# A nanobody against a nuclear transport factor 2 family protein

The target is a nuclear transport factor 2 family protein from Alphaproteobacteria.

Target sequence, possibly a single domain: MLIYTEMEAAMRTDDADRYAALLAENFEYVRHKSQDTIGREAMRNLLTKVWRPGNRTIEDLRCLYENDDILVVHTTLSFASGSREGAMIVHHKRDGLIVRAESGVSDLSDGARPGSVPQRIPTHSAAPGSGPIPHETSI

Starting nanobody, numbered sequentially along the chain: QVQLVESGGGLVQSGDSLRLSCTASGRTDGIEVTGWYRQAPGKRRELVADIFANGNTEYADSVKGRFTISRDNTKDTVYLQMNSLKPEDTAVYYCNAATEKELREYWGKGTQVTVSS

Modelled complex:
């Protein structure tokens, strides 16, 4: 069962309850720094605190891939605190509900918006588009 | 790592005022919301008031008009001004801060507020 459309609707309306309805009772969100997880109710409570009108802005939100087993989402967010971040989130599904989510997050607080080309080579700048960066491995 | 330290609790009479303080230290960047919760004996912890990074505030219905949350960024301190206190406001009051980054929240150890009739 594909769930991205419902997830997108919940995220764009700051609706933590609608988002939590996509989570299985045994849902785990992986927190890498503390090497632990948080469950569905903890996630609902935390999102209820943070998902407030005017507190965060979705600058980009896309489904990168979805099948019956996984959903991969890319998002770029900015917050009233001044923080900006880009996230890629892998959701593992069972029976149309998310049982586990893991994310990679880049801090963008002093960076360009997605789709800009702030190459390490902003040269004249304008290496539009790609510039992968030959990798100076920014992190 | 954020540490939250509350102060200002105590024993007062019905109708009195108190001001609670919550001072944050450590890596305080990225805090999106700071707030006060309270827990009376035998009850669940409940939200009292929140203040967001953009200055917006929210209050529980039971305290609207009596309590005011505010922030002094020069001291990394959030205040809860509690006016017209009632015995039902008796509780341990906890400071809480939440970040979107890594979906974290932090709690203080709490400060007791006791309102006698």

All structures and binding effects here are predicted by computation, and none has been measured.

## CDR2 and CDR3

The first variant pairs Phe52Trp with Leu103Glu. In the starting template, Phe52 rests on target Arg52, while Leu103 nestles among the target's Tyr29, Ile38, Met43 and Leu46, its backbone hydrogen-bonded to target Arg31. The pair scores below the template. Trp52 adds target Pro53, and Glu103 hydrogen-bonds to target Tyr29 but loses Ile38. An acid on this greasy patch may be costly to strip of water, though the tryptophan could also be responsible.

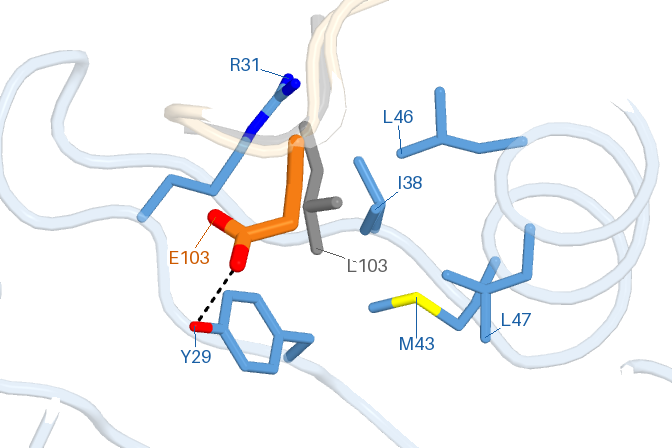
Leu103Glu near target Tyr29, Ile38, Met43 and Leu46, with the old side chain gray, the new one orange and target residues blue. These views use one predicted model apiece and draw its polar contacts as dashes; the discussion ignores those that don't recur across predictions.

Ala98Glu replaces a small CDR3 side chain lying against Lys49 of a target helix. It is far inferior by the score, and no reliable pose emerges. Binder Val33, Tyr37, Asn96 and Glu105 already surround that lysine, so there is probably no room for glutamate despite its complementary charge.

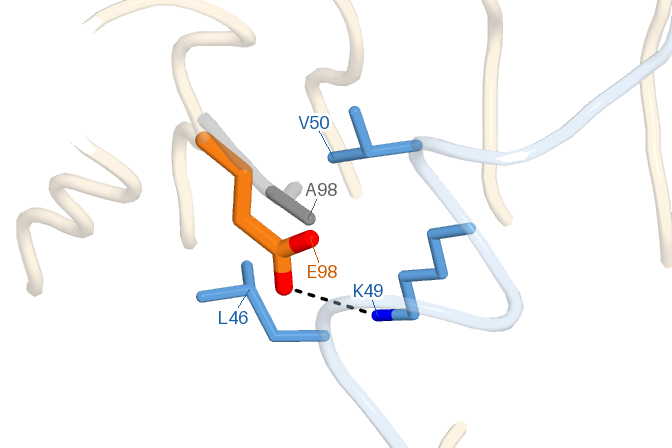
Ala98Glu with target Leu46, Lys49 and Val50.

## The edge of CDR2 and positions 102 to 104

Asn56Gln lengthens a residue that only grazes target Pro53. The score is essentially unchanged. Gln56 hydrogen-bonds to the proline's backbone, while binder Asn54 slips off target Ala80. A bond at the rim likely gains little over one to water.

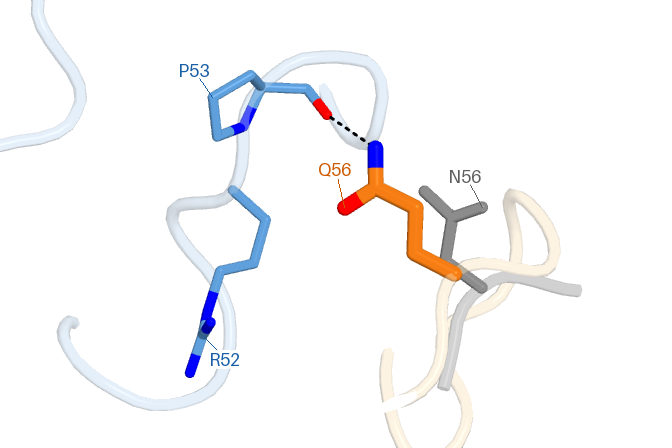
Asn56Gln beside target Arg52 and Pro53.

Asn56Leu puts a hydrocarbon at the same glancing contact, and scores level with the template. Leucine also just brushes target Pro53, apparently too distant to bury much surface.

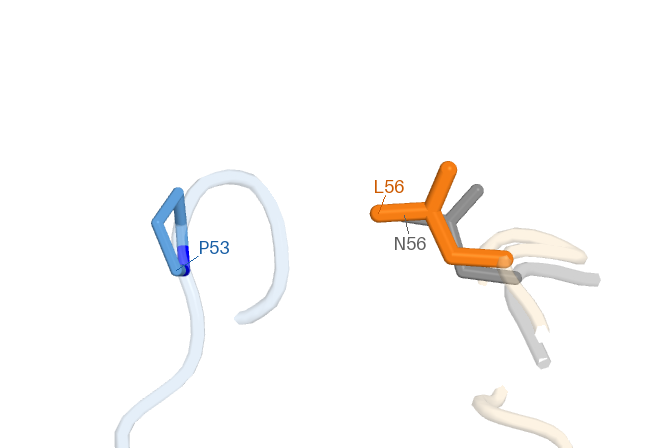
Asn56Leu beside target Pro53.

Asn56Asp comes with Leu103Ile, changing both that rim residue and the leucine on the target's hydrophobic patch. The result is a tie. Asp56 stays peripheral, Ile103 keeps all of leucine's partners, and the backbone of binder Glu32 gains a bond to target Asn55. The patch seems indifferent to where the side chain branches.

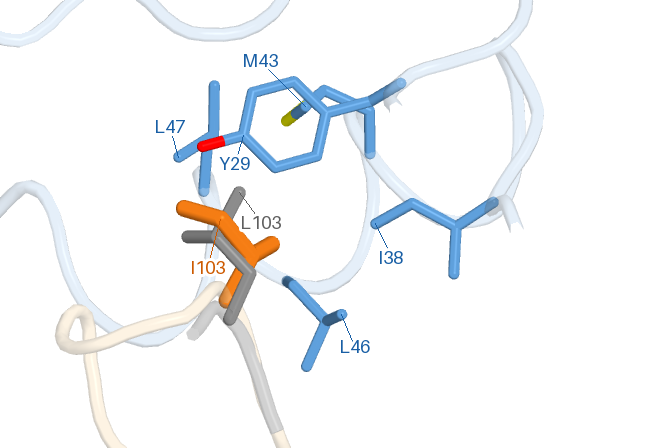
Leu103Ile among target Tyr29, Ile38, Met43 and Leu46.

Ile31Val shortens a CDR1 residue that skims target Ser81, and Leu103Met accompanies it at the patch. Again the score hardly moves. Val31 remains marginal, and Met103 trades target Ile38 for Leu47, plausibly an even exchange of hydrophobic contact.

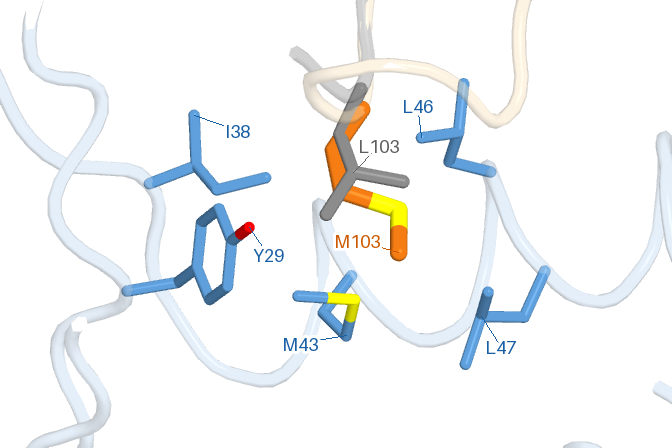
Leu103Met with target Tyr29, Ile38, Met43, Leu46 and Leu47.

The next variant combines Asn56Lys, beside target Pro53, with Glu102Asp, where the glutamate leans on target Lys33. It scores neither above nor below the template. Lys56 makes little contact, Asp102 leaves Lys33 and merely brushes target Arg31, and binder Arg104 gains a salt bridge to target Asp36. Position 56 appears too exposed for its chemistry to matter.

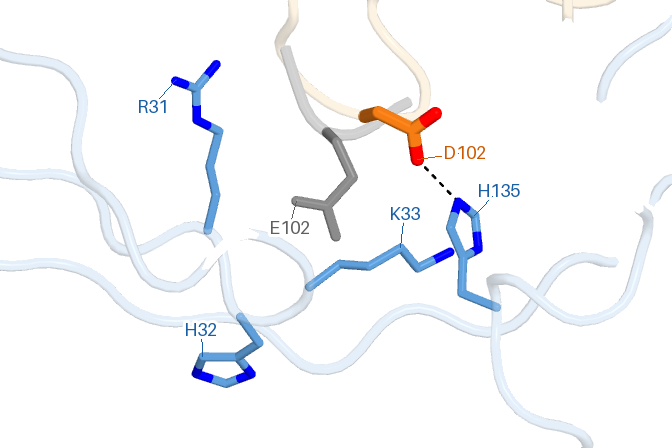
Asp102 replacing Glu102 near target Arg31 and Lys33.

Arg104His replaces an arginine that hydrogen-bonds to target Ser34 and lies against the like-charged target Arg31. The two designs are comparable by the score. Histidine keeps both contacts without the repulsion, but binder Leu103 loses target Ile38, which may offset any relief.

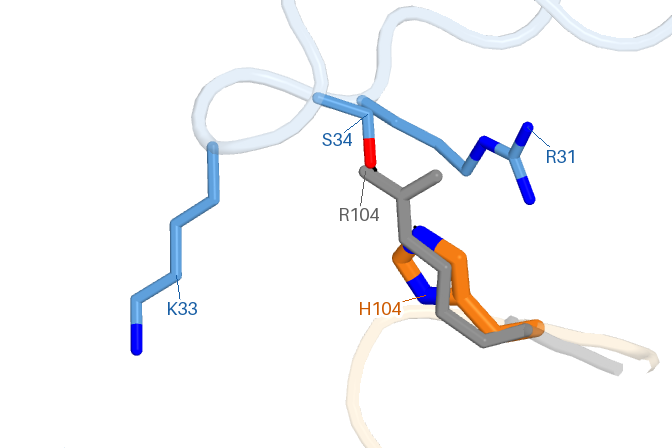
Arg104His with target Arg31, Lys33 and Ser34.

Arg104Pro alters the same contact with target Arg31 and Ser34, together with Ala53Ile, where alanine sits against target Ala80 and Ser81. This variant scores far below the template and has no dependable pose. Isoleucine may crowd the target loop, or proline may distort the backbone next to binder Leu103; the two cannot be separated.

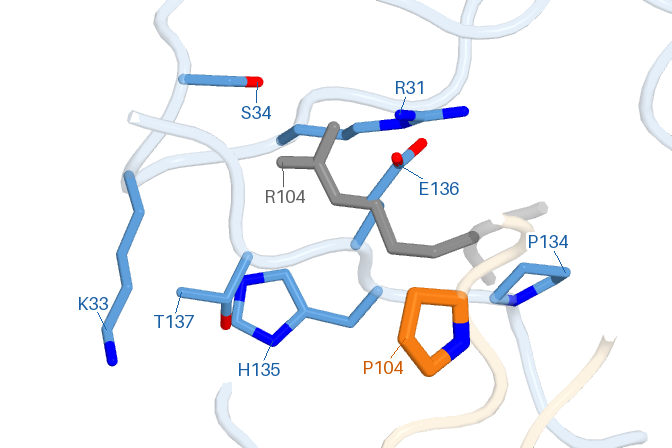
Arg104Pro near target Arg31, Lys33 and Ser34.

## CDR1 and CDR3

Gly30Trp and Glu32Gln both fall in CDR1. Gly30 grazes target Ser81 and Ser83, while Glu32 lies on target Phe79 and hydrogen-bonds to Ser81. The pair is superior by the score and becomes the template. Trp30 makes only light contact, but Gln32 lies on target Val50 and Phe79, with a backbone bond to target Asn55. Binder Asp29 gains backbone bonds to both serines, and binder Arg27 forms a salt bridge with target Asp107. A neutral amide may suit the hydrophobic neighbors, and replacing glycine may steady the loop, but neither swap is tested alone.

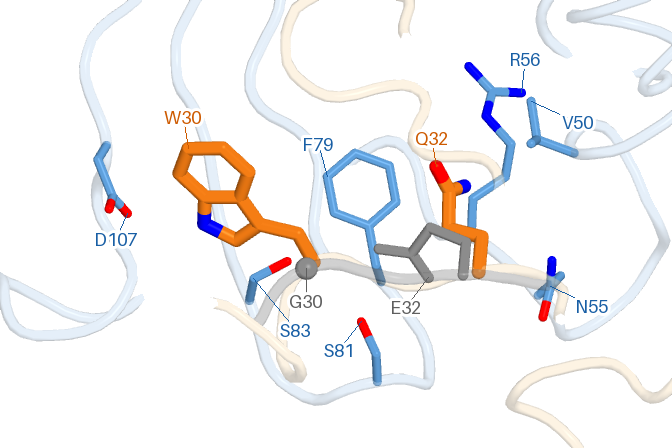
Gly30Trp and Glu32Gln with target Val50, Asn55, Phe79, Ser81, Ser83 and Asp107.

Glu100Met removes an acid that, in this template, hydrogen-bonds to target Trp51, forms a salt bridge with target Arg56 and touches Phe79. It scores below the template. Methionine lies on target Val50 and Phe79 but makes neither polar link, and the new bonds from binder Arg27 and Asp29 disappear too. Hydrophobic contact seems a poor substitute for this carboxylate.

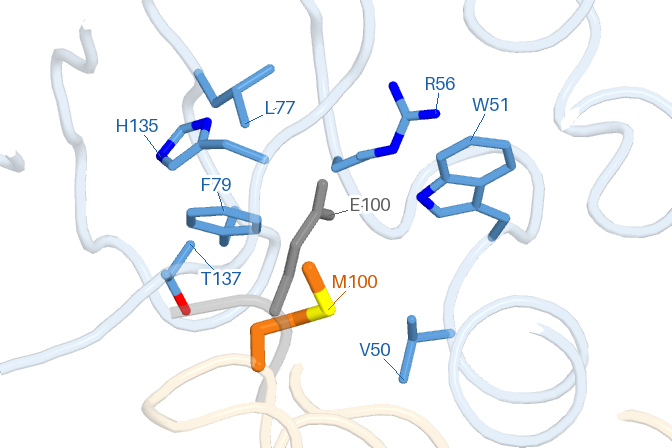
Glu100Met among target Val50, Trp51, Arg56 and Phe79.

Leu103Arg and Arg104Ser change the leucine on target Tyr29, Met43 and Leu46 and the arginine bonded to target Ser34. The score stays about where it was. Arg103 retains leucine's contacts, including the backbone bond to target Arg31, presumably using its long aliphatic stem. Ser104 gives up the Ser34 bond but also sheds the repulsion from Arg31, so these effects may cancel.

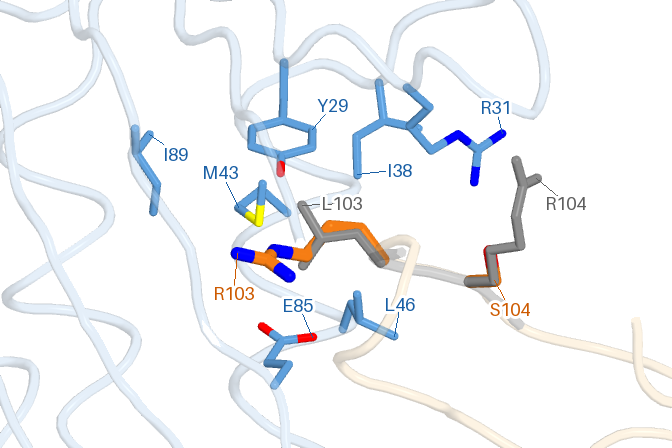
Leu103Arg and Arg104Ser near target Tyr29, Arg31, Met43 and Leu46.

Asp29Phe replaces a residue that touches target Ser83 and bonds through its backbone to Ser81 and Ser83. It scores above the template and is carried forward. The pose shifts: Phe29 keeps those bonds and spreads across target Ser81, Gly82 and Ser83, while binder Trp30 settles onto target Phe79, Ser83 and Arg84. The extra buried surface probably outweighs the loss of the salt bridge from binder Arg27 to target Asp107.

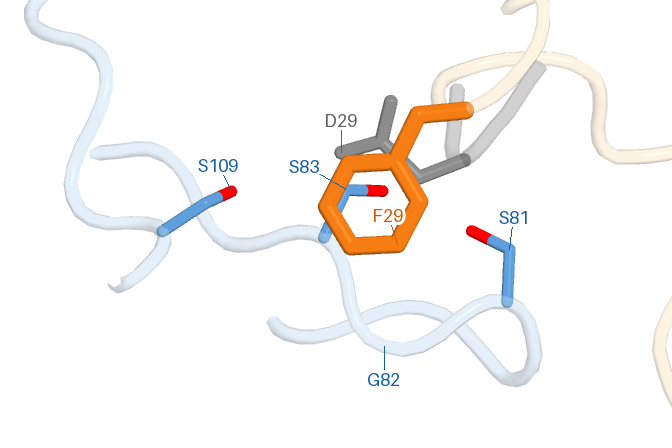
Asp29Phe against target Ser81, Gly82, Ser83 and Ser109.

Phe29Tyr adds a hydroxyl to that ring on target Ser81 to Ser83, and Asn54Leu replaces a CDR2 residue bonded to the backbone of target Pro53 and Gly54. The combination is far inferior by the score. In a shifted pose, Tyr29 loses target Gly82 and the Ser83 bond, and binder Trp30 loses its packing. Leu54 touches target Gly54 and Ala80 but makes no hydrogen bonds. Either swap could be what unseats the loops.

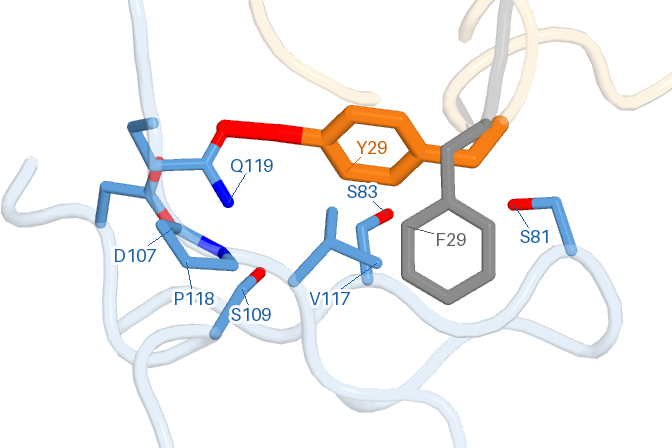
Phe29Tyr near target Ser81, Ser83 and Ser109, with the old binder laid onto the new pose.

## The middle of CDR3 and the CDR2 face

Thr99Gln and Lys101His change two loosely engaged residues: Thr99 skims target Leu46 and Val50, and Lys101 skims target Glu85 and Val105. Together they score above the template and replace it. Gln99 stays marginal, whereas His101 hydrogen-bonds to target Glu85. That bond is the likelier source of the gain, although no variant isolates it.

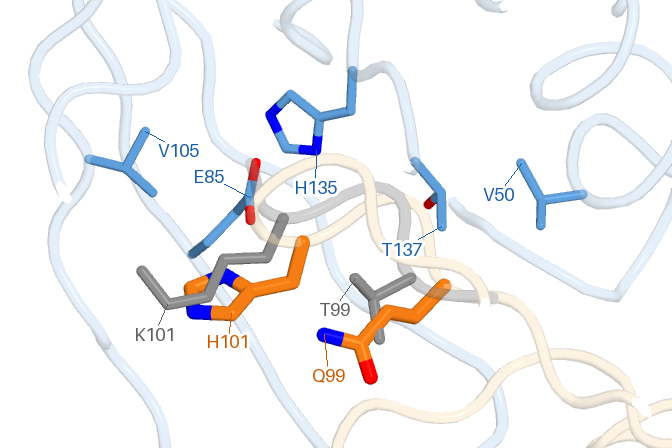
Thr99Gln and Lys101His with target Val50, Glu85 and Val105.

Gln99Trp enlarges the residue that brushes target Leu46 and Val50. By the score, it is inferior. Tryptophan engages them no more closely, and binder Glu100 and His101 actually gain packing on target Arg56 and Glu85, so the contacts do not explain the drop.

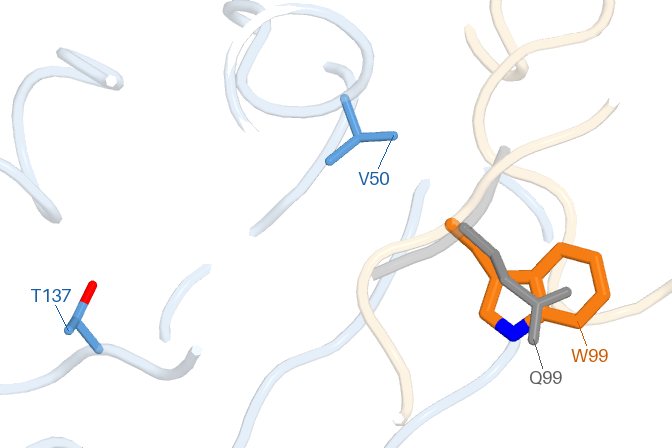
Gln99Trp near target Val50 and Thr137.

Phe52Leu changes the ring resting on target Arg52 and Asn55, while Asn54Tyr changes the residue bonded to the backbone of target Pro53 and Gly54. The variant scores on a par with the template. Both new residues preserve those contacts, and Tyr54 adds target Ala80. Binder Asp50 takes over from Glu58 in the salt bridge to target Arg52, while binder Tyr37 loses its bond to target Lys49. Gains and losses appear to balance.

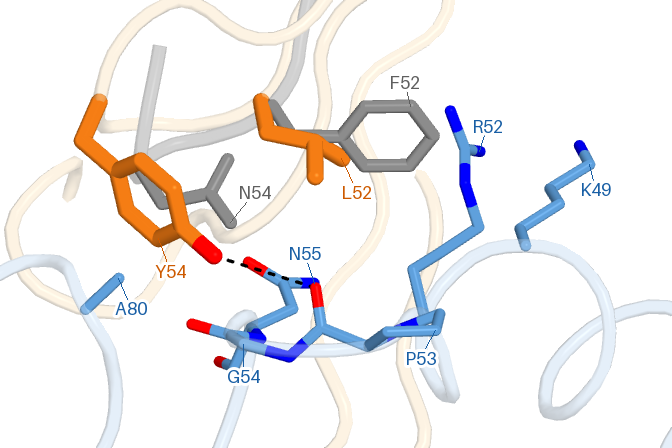
Phe52Leu and Asn54Tyr with target Arg52, Pro53, Gly54, Asn55 and Ala80.

Glu58Lys reverses the charge paired with target Arg52, alongside Leu103Ile on the patch around target Tyr29. No clear difference in score results. Ile103 again matches leucine's contacts, and Lys58 now faces a like charge. The lost salt bridge was probably exposed and worth little.

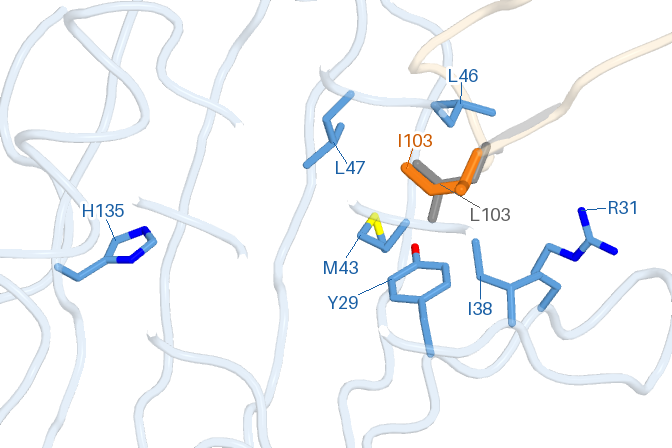
Leu103Ile among target Tyr29, Arg31, Ile38, Met43 and Leu46.

## The whole interface

The best design carries Asp29Phe, Gly30Trp, Glu32Gln, Thr99Gln and Lys101His. It scores far above the starting nanobody, and its interface is predicted with confidence.

Final sequence: QVQLVESGGGLVQSGDSLRLSCTASGRTFWIQVTGWYRQAPGKRRELVADIFANGNTEYADSVKGRFTISRDNTKDTVYLQMNSLKPEDTAVYYCNAAQEHELREYWGKGTQVTVSS

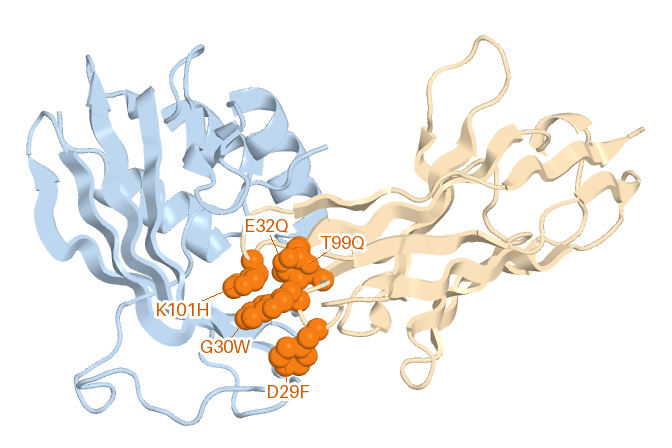
The final complex, with the target pale blue, the binder pale orange and side chains that differ from the start as orange spheres.

The predictions favor aromatic residues at binder positions 29 and 30, covering the target strand from Phe79 to Glu85, with a neutral Gln32 against target Val50 and Phe79. In CDR3 they favor a small residue at 98 beside target Lys49, an acid at 100 for target Trp51 and Arg56, and probably histidine at 101 for target Glu85. Position 103 suits a side chain with enough hydrocarbon to cover target Tyr29, Met43 and Leu46, and position 54 does best in variants that keep its bonds to the target backbone. Positions 56, 58 and 102 appear tolerant.

The predictions argue against glutamate at 98, methionine at 100 and tryptophan at 99. They also disfavor Trp52 with Glu103, Ile53 with Pro104, and Tyr29 with Leu54, though within each pair the responsible swap remains uncertain.